Student: The target is the archaeal large ribosomal subunit protein eL31, or possibly one domain of it. The site in question covers a short helix, the neighbouring strands and the start of the chain.

The target sequence is: MEETEDITEERTYTVPLAKAYLRPPNKRARRAITLLKQFFARHMKPEELIILPEVNEYIFERGMVKPPRKVKIRATKSLEGVVTLYLTY

The starting design, a 66-residue helical minibinder, is: SEEERLARRLVREVRRTMSPAEWRGISNSDFLTAFYKVLKREVGAAEGRAIARRNMRLILRIKAQQ

Tutor: All the structures and binding effects here come from computation, not experiment. The starting design has no reliable placement on the target. Each candidate is built from, and compared with, the best design so far, called the template.

Student: What comes of R to K at binder position 49 together with L to M at position 58?

Tutor: This candidate scores below the template, so both replacements are dropped. Neither design docks convincingly, which leaves no contacts to explain the difference.

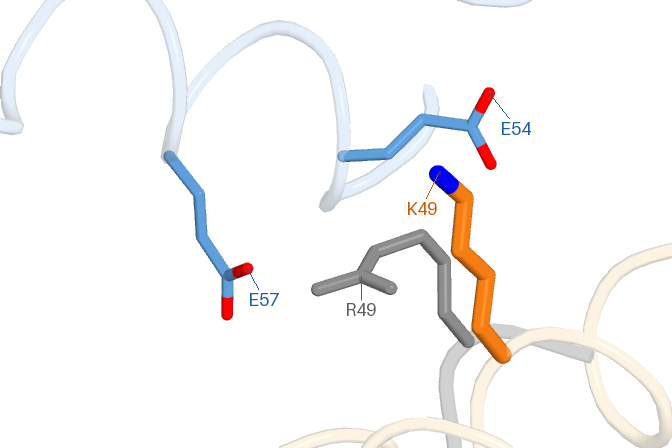
R to K at position 49 is shown with the old side chain gray, the new one orange, and target E54 and E57 blue. The close-ups each come from a single predicted structure, whose polar contacts are dashed; a bond that most other predictions lack is treated as absent in the text.

Student: What about T to N at position 33, in helix 3?

Tutor: That is predicted to be helpful, and the candidate becomes the template. The binder now has a defined position, with its N33 grazing target P53 and N56. Such light contact hardly explains the gain, though removing a branched threonine may let the helix sit more comfortably.

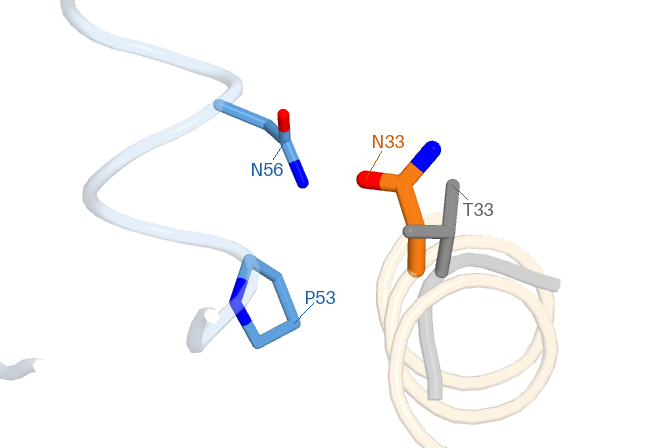
T to N at position 33 appears beside target P53 and N56.

Student: And L to Q at position 32 with R to E at position 61?

Tutor: The result is expected to be a much weaker binder. In the template, binder L32 rests against target P53, while binder R61 only brushes target T4. The candidate has no dependable docking. A polar amide plausibly suits the proline ring poorly, but the charge reversal at 61 may contribute too.

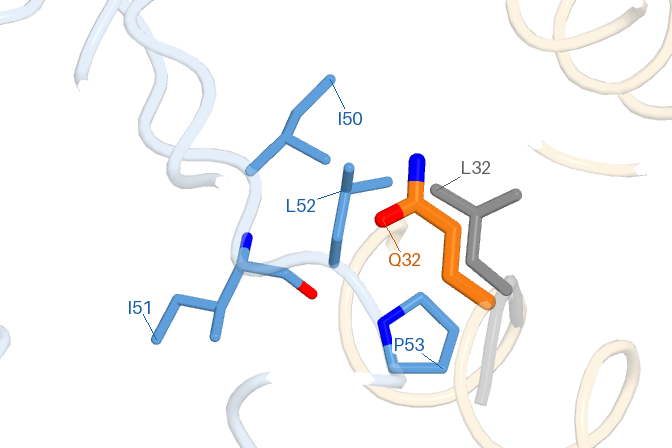
L to Q at position 32 is overlaid on the template's pose, near target I50, I51, L52 and P53.

Student: How does Y to I at position 36 fare alongside R to V at position 57?

Tutor: It scores far below the template, and its placement becomes uncertain. Binder Y36 lies against target P53 and E57 and hydrogen-bonds to that glutamate. Binder R57 bonds to the backbone of target E3 and leans on target T4. Neither new side chain can hydrogen-bond, and their effects cannot be separated here.

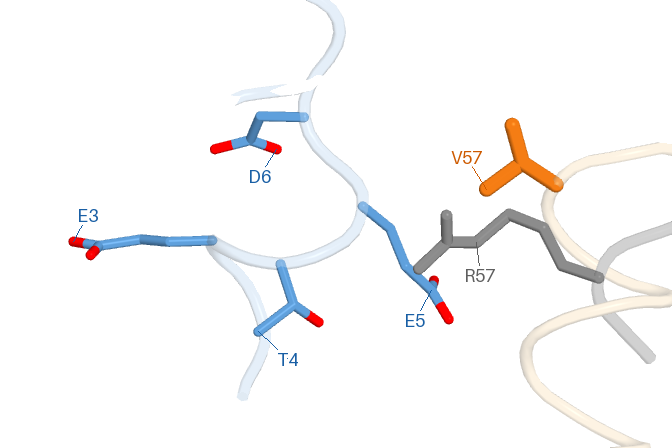
R to V at position 57 is drawn with target E3, T4, E5 and D6.

Student: What does A to G at position 21 do?

Tutor: It is predicted to be harmless but brings no gain, so alanine stays. Neither residue at this helix 2 position keeps in contact with the target.

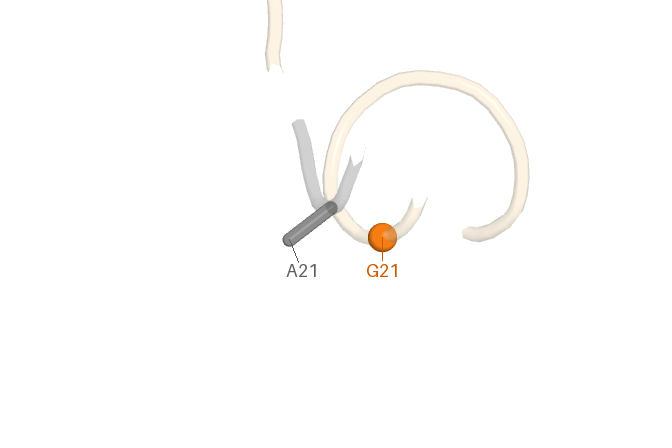
A to G at position 21 has no target residue close enough to draw.

Student: Suppose we take A to V at position 52 and R to A at position 57, both in helix 4.

Tutor: That candidate is expected to be a stronger binder, and both replacements carry forward. Binder V52 reaches target P53, whereas alanine makes no lasting contact. Binder A57 gives up the arginine's contacts with target E3 and T4, so those appear dispensable. Extra nonpolar cover for the proline is a likely benefit, though neither replacement is tested alone.

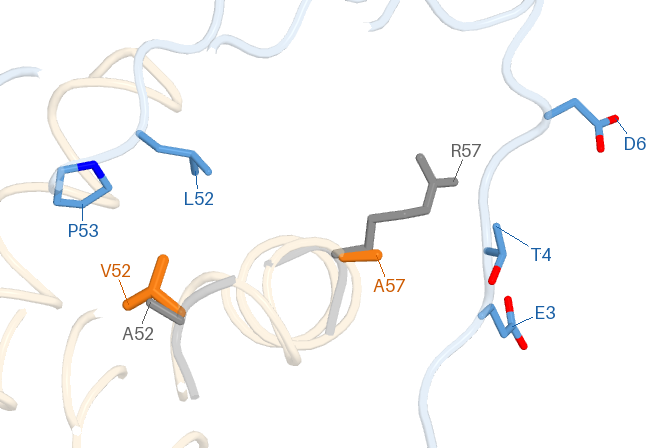
A to V at position 52 and R to A at position 57 appear with target E3, T4, D6, L52 and P53.

Student: What about R to M at position 49?

Tutor: The replacement is predicted to be harmful. Binder R49 lies against target E54 and forms a salt bridge with target E57. Methionine touches target P53 and E54 but has no charge to pair. Elsewhere, binder Y36 loses its hydrogen bond to target E57, and binder R53 loses its contacts with target Y86 and L87. That wider disturbance may be the cost.

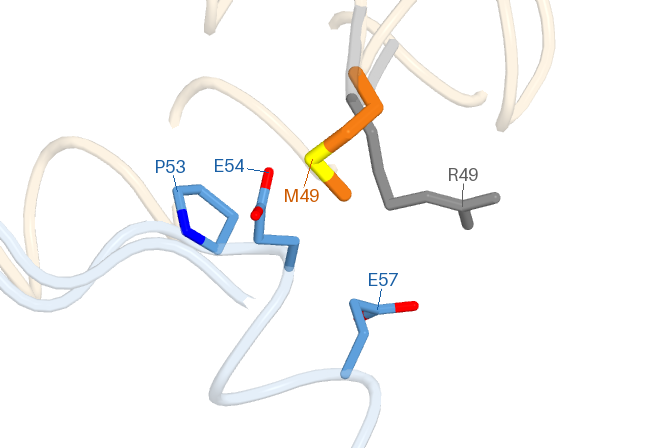
R to M at position 49 is shown near target P53, E54 and E57.

Student: And Y to K at position 36 plus M to Y at position 56?

Tutor: Together they score far below the template, with no trustworthy docking. Lysine removes the ring that covers target P53 and E57. Binder M56 nestles against target L52 and T84, where a rigid tyrosine might not fit. Either replacement could be responsible.

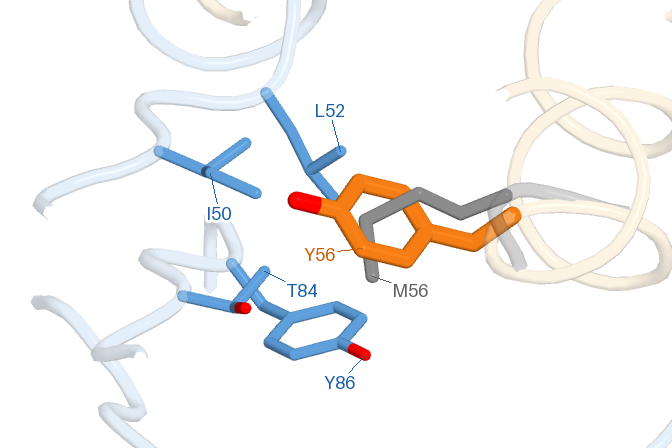
M to Y at position 56 is overlaid on the template's pose, beside target I50, L52, T84 and Y86.

Student: What follows from N to D at position 28 with N to T at position 33?

Tutor: A much weaker binder is expected, and it sits differently on the target. In the template, binder N28 hydrogen-bonds to target E48 and touches target I50. Aspartate holds no stable contact, perhaps because the glutamate repels it. Binder residue 33, threonine again, leaves target P53 and N56 to bond with the backbone of target L79. The shift cannot be pinned on either alone.

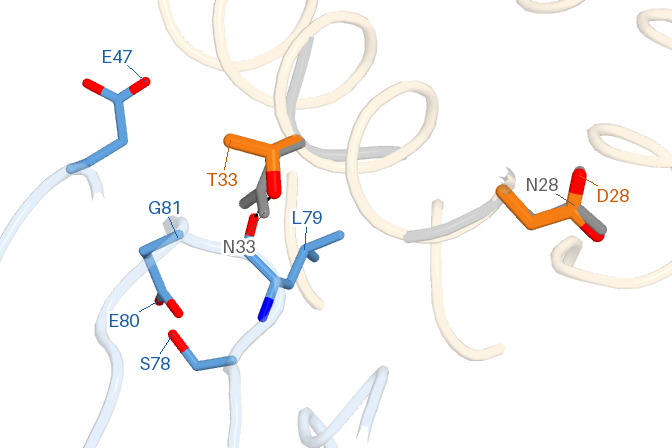
N to D at position 28 and N to T at position 33 appear with the old binder overlaid on the new pose, near target E47, S78, L79 and E80.

Student: How about R to A at position 12 and M to R at position 56?

Tutor: The pair is predicted to be very harmful, leaving no clear binding position. Binder R12 makes no lasting target contact, so suspicion falls on putting a charge where methionine meets target L52 and T84. Still, an effect of position 12 on the binder's own fold remains possible.

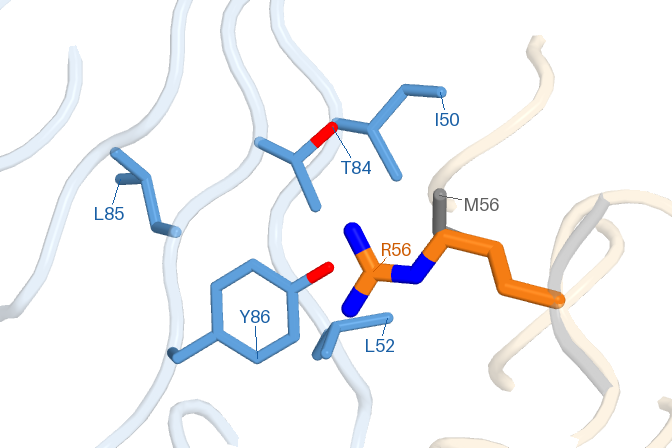
M to R at position 56 is overlaid on the template's pose, among target I50, L52, T84, L85 and Y86.

Student: What happens with L to F at position 58?

Tutor: The candidate scores about level with the template and is not kept. Neither leucine nor the larger ring consistently engages the target.

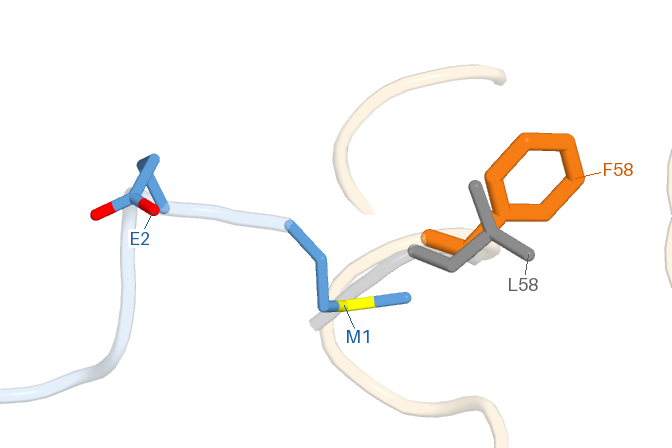
L to F at position 58 is drawn with target M1 and E2.

Student: And M to I at position 56?

Tutor: This one scores above the template and takes its place. Isoleucine keeps the contact with target L52 and loses the one with target T84. Its compact, less flexible hydrocarbon chain may fit the leucine better, although the contacts alone do not explain the gain.

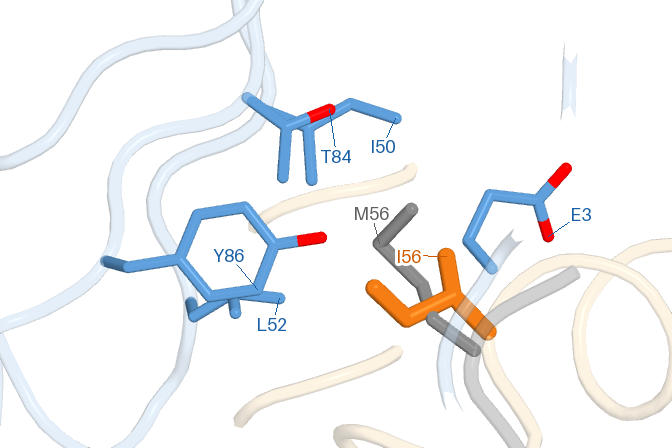
M to I at position 56 is shown with target E3, I50, L52, T84 and Y86.

Student: What does R to N at position 49 give?

Tutor: It is predicted to be harmless, with no advantage, so arginine remains. Asparagine still touches target E54 but lacks the salt bridge to target E57. That bridge therefore seems optional in this template, and its loss alone is unlikely to explain the methionine result.

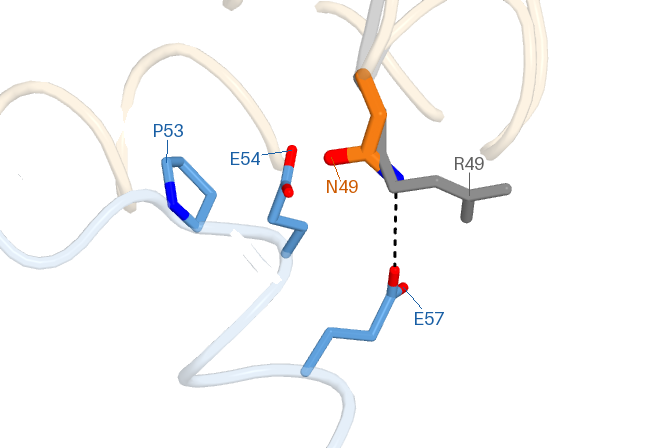
R to N at position 49 appears beside target P53, E54 and E57.

Student: What about R to E at position 53?

Tutor: That is expected to make a far weaker binder. Binder R53 forms a salt bridge with target E54, lies against target Y86 and hydrogen-bonds to the backbone of target L87. Glutamate keeps the tyrosine contact but loses both polar links, and its negative charge probably repels target E54 nearby.

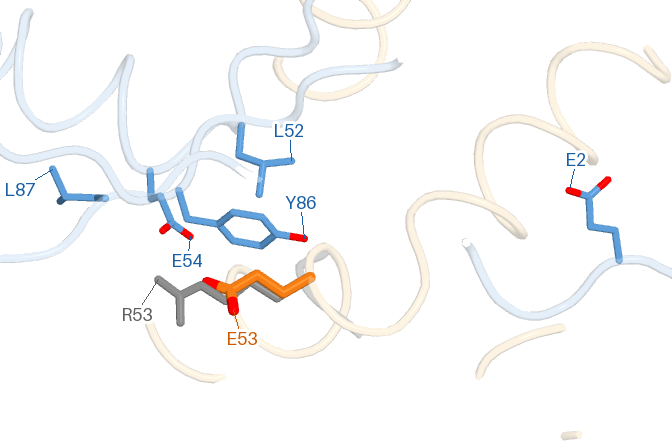
R to E at position 53 is drawn with target E2, L52, E54, Y86 and L87.

Student: How does A to P at position 45 fare?

Tutor: It scores much the same as the template, which stays unchanged. Both residues merely skim target E57. Proline often disrupts helices, but may be tolerated this near the start of helix 4.

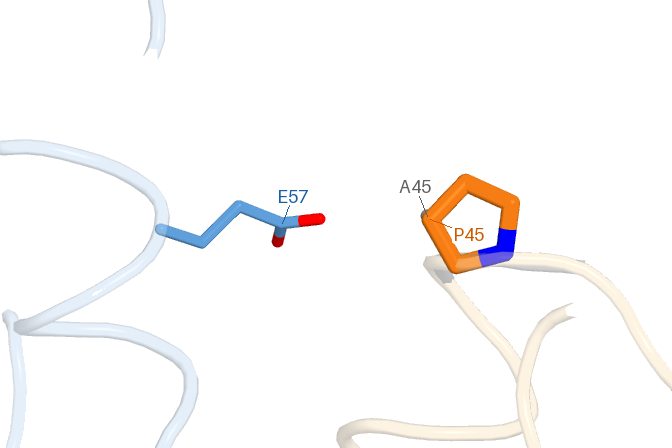
A to P at position 45 is shown near target E57.

Student: And Y to K at position 36 by itself?

Tutor: Even alone, it is predicted to be very harmful, and the docking becomes unreliable. Lysine could in principle pair with target E57, but apparently cannot substitute for a ring that covers target P53 while its hydroxyl bonds to that glutamate. This could also account for the earlier pairing with tyrosine at 56, whose own effect stays unknown.

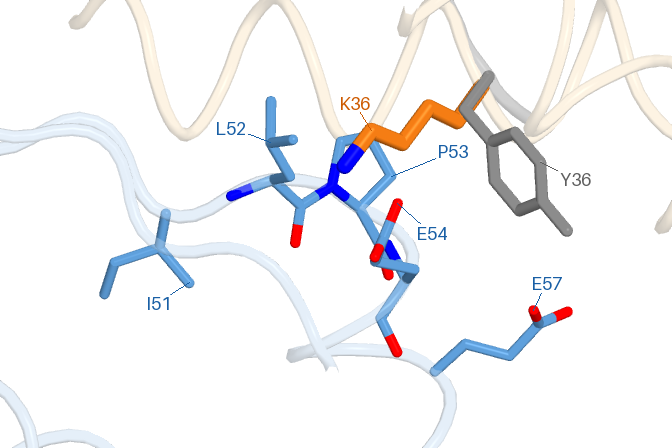
Y to K at position 36 is overlaid on the template's pose, near target I51, L52, P53, E54 and E57.

Student: What comes of L to F at position 60?

Tutor: The candidate scores far below the template. Leucine only grazes target I50, whereas phenylalanine presses against target M1 and I50. The added contact does not explain the drop, though the ring may crowd this edge of the interface.

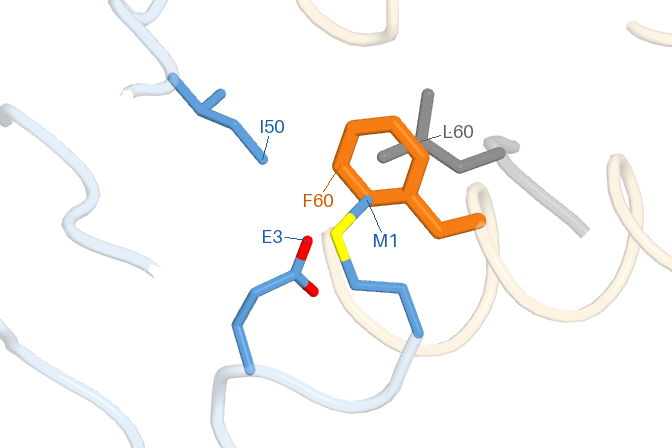
L to F at position 60 appears with target M1, E3 and I50.

Student: Which design is best overall?

Tutor: The one combining T to N at position 33, A to V at position 52, M to I at position 56 and R to A at position 57. It scores far above the start and has a confidently predicted interface.

Its sequence is: SEEERLARRLVREVRRTMSPAEWRGISNSDFLNAFYKVLKREVGAAEGRAIVRRNIALILRIKAQQ

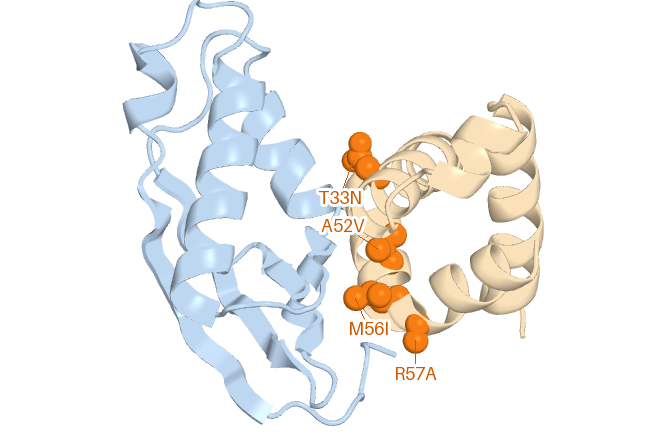
The final complex shows the target in pale blue and the binder in pale orange, with side chains that differ from the start as orange spheres.

Student: So what does this target want from a binder?

Tutor: The predictions favor a nonpolar centre, with binder L32, Y36 and V52 around target P53, and a compact hydrophobic residue, binder I56, against target L52.

Around it, they favor hydrogen-bond donors and positive charges facing the target's glutamates. Binder Y36 and K40 engage target E57, binder R53 pairs with target E54, and binder N28 bonds to target E48. Binder S29 adds hydrogen bonds to the backbone of target L49 and I51. Binder position 49 accepts arginine or asparagine, while methionine fares worse.

The clearest things to avoid in the binder are lysine in place of tyrosine at 36, a negative charge at 53 and a bulky ring at 60. Paired replacements also cast doubt on glutamine at 32, aspartate at 28 and arginine at 56.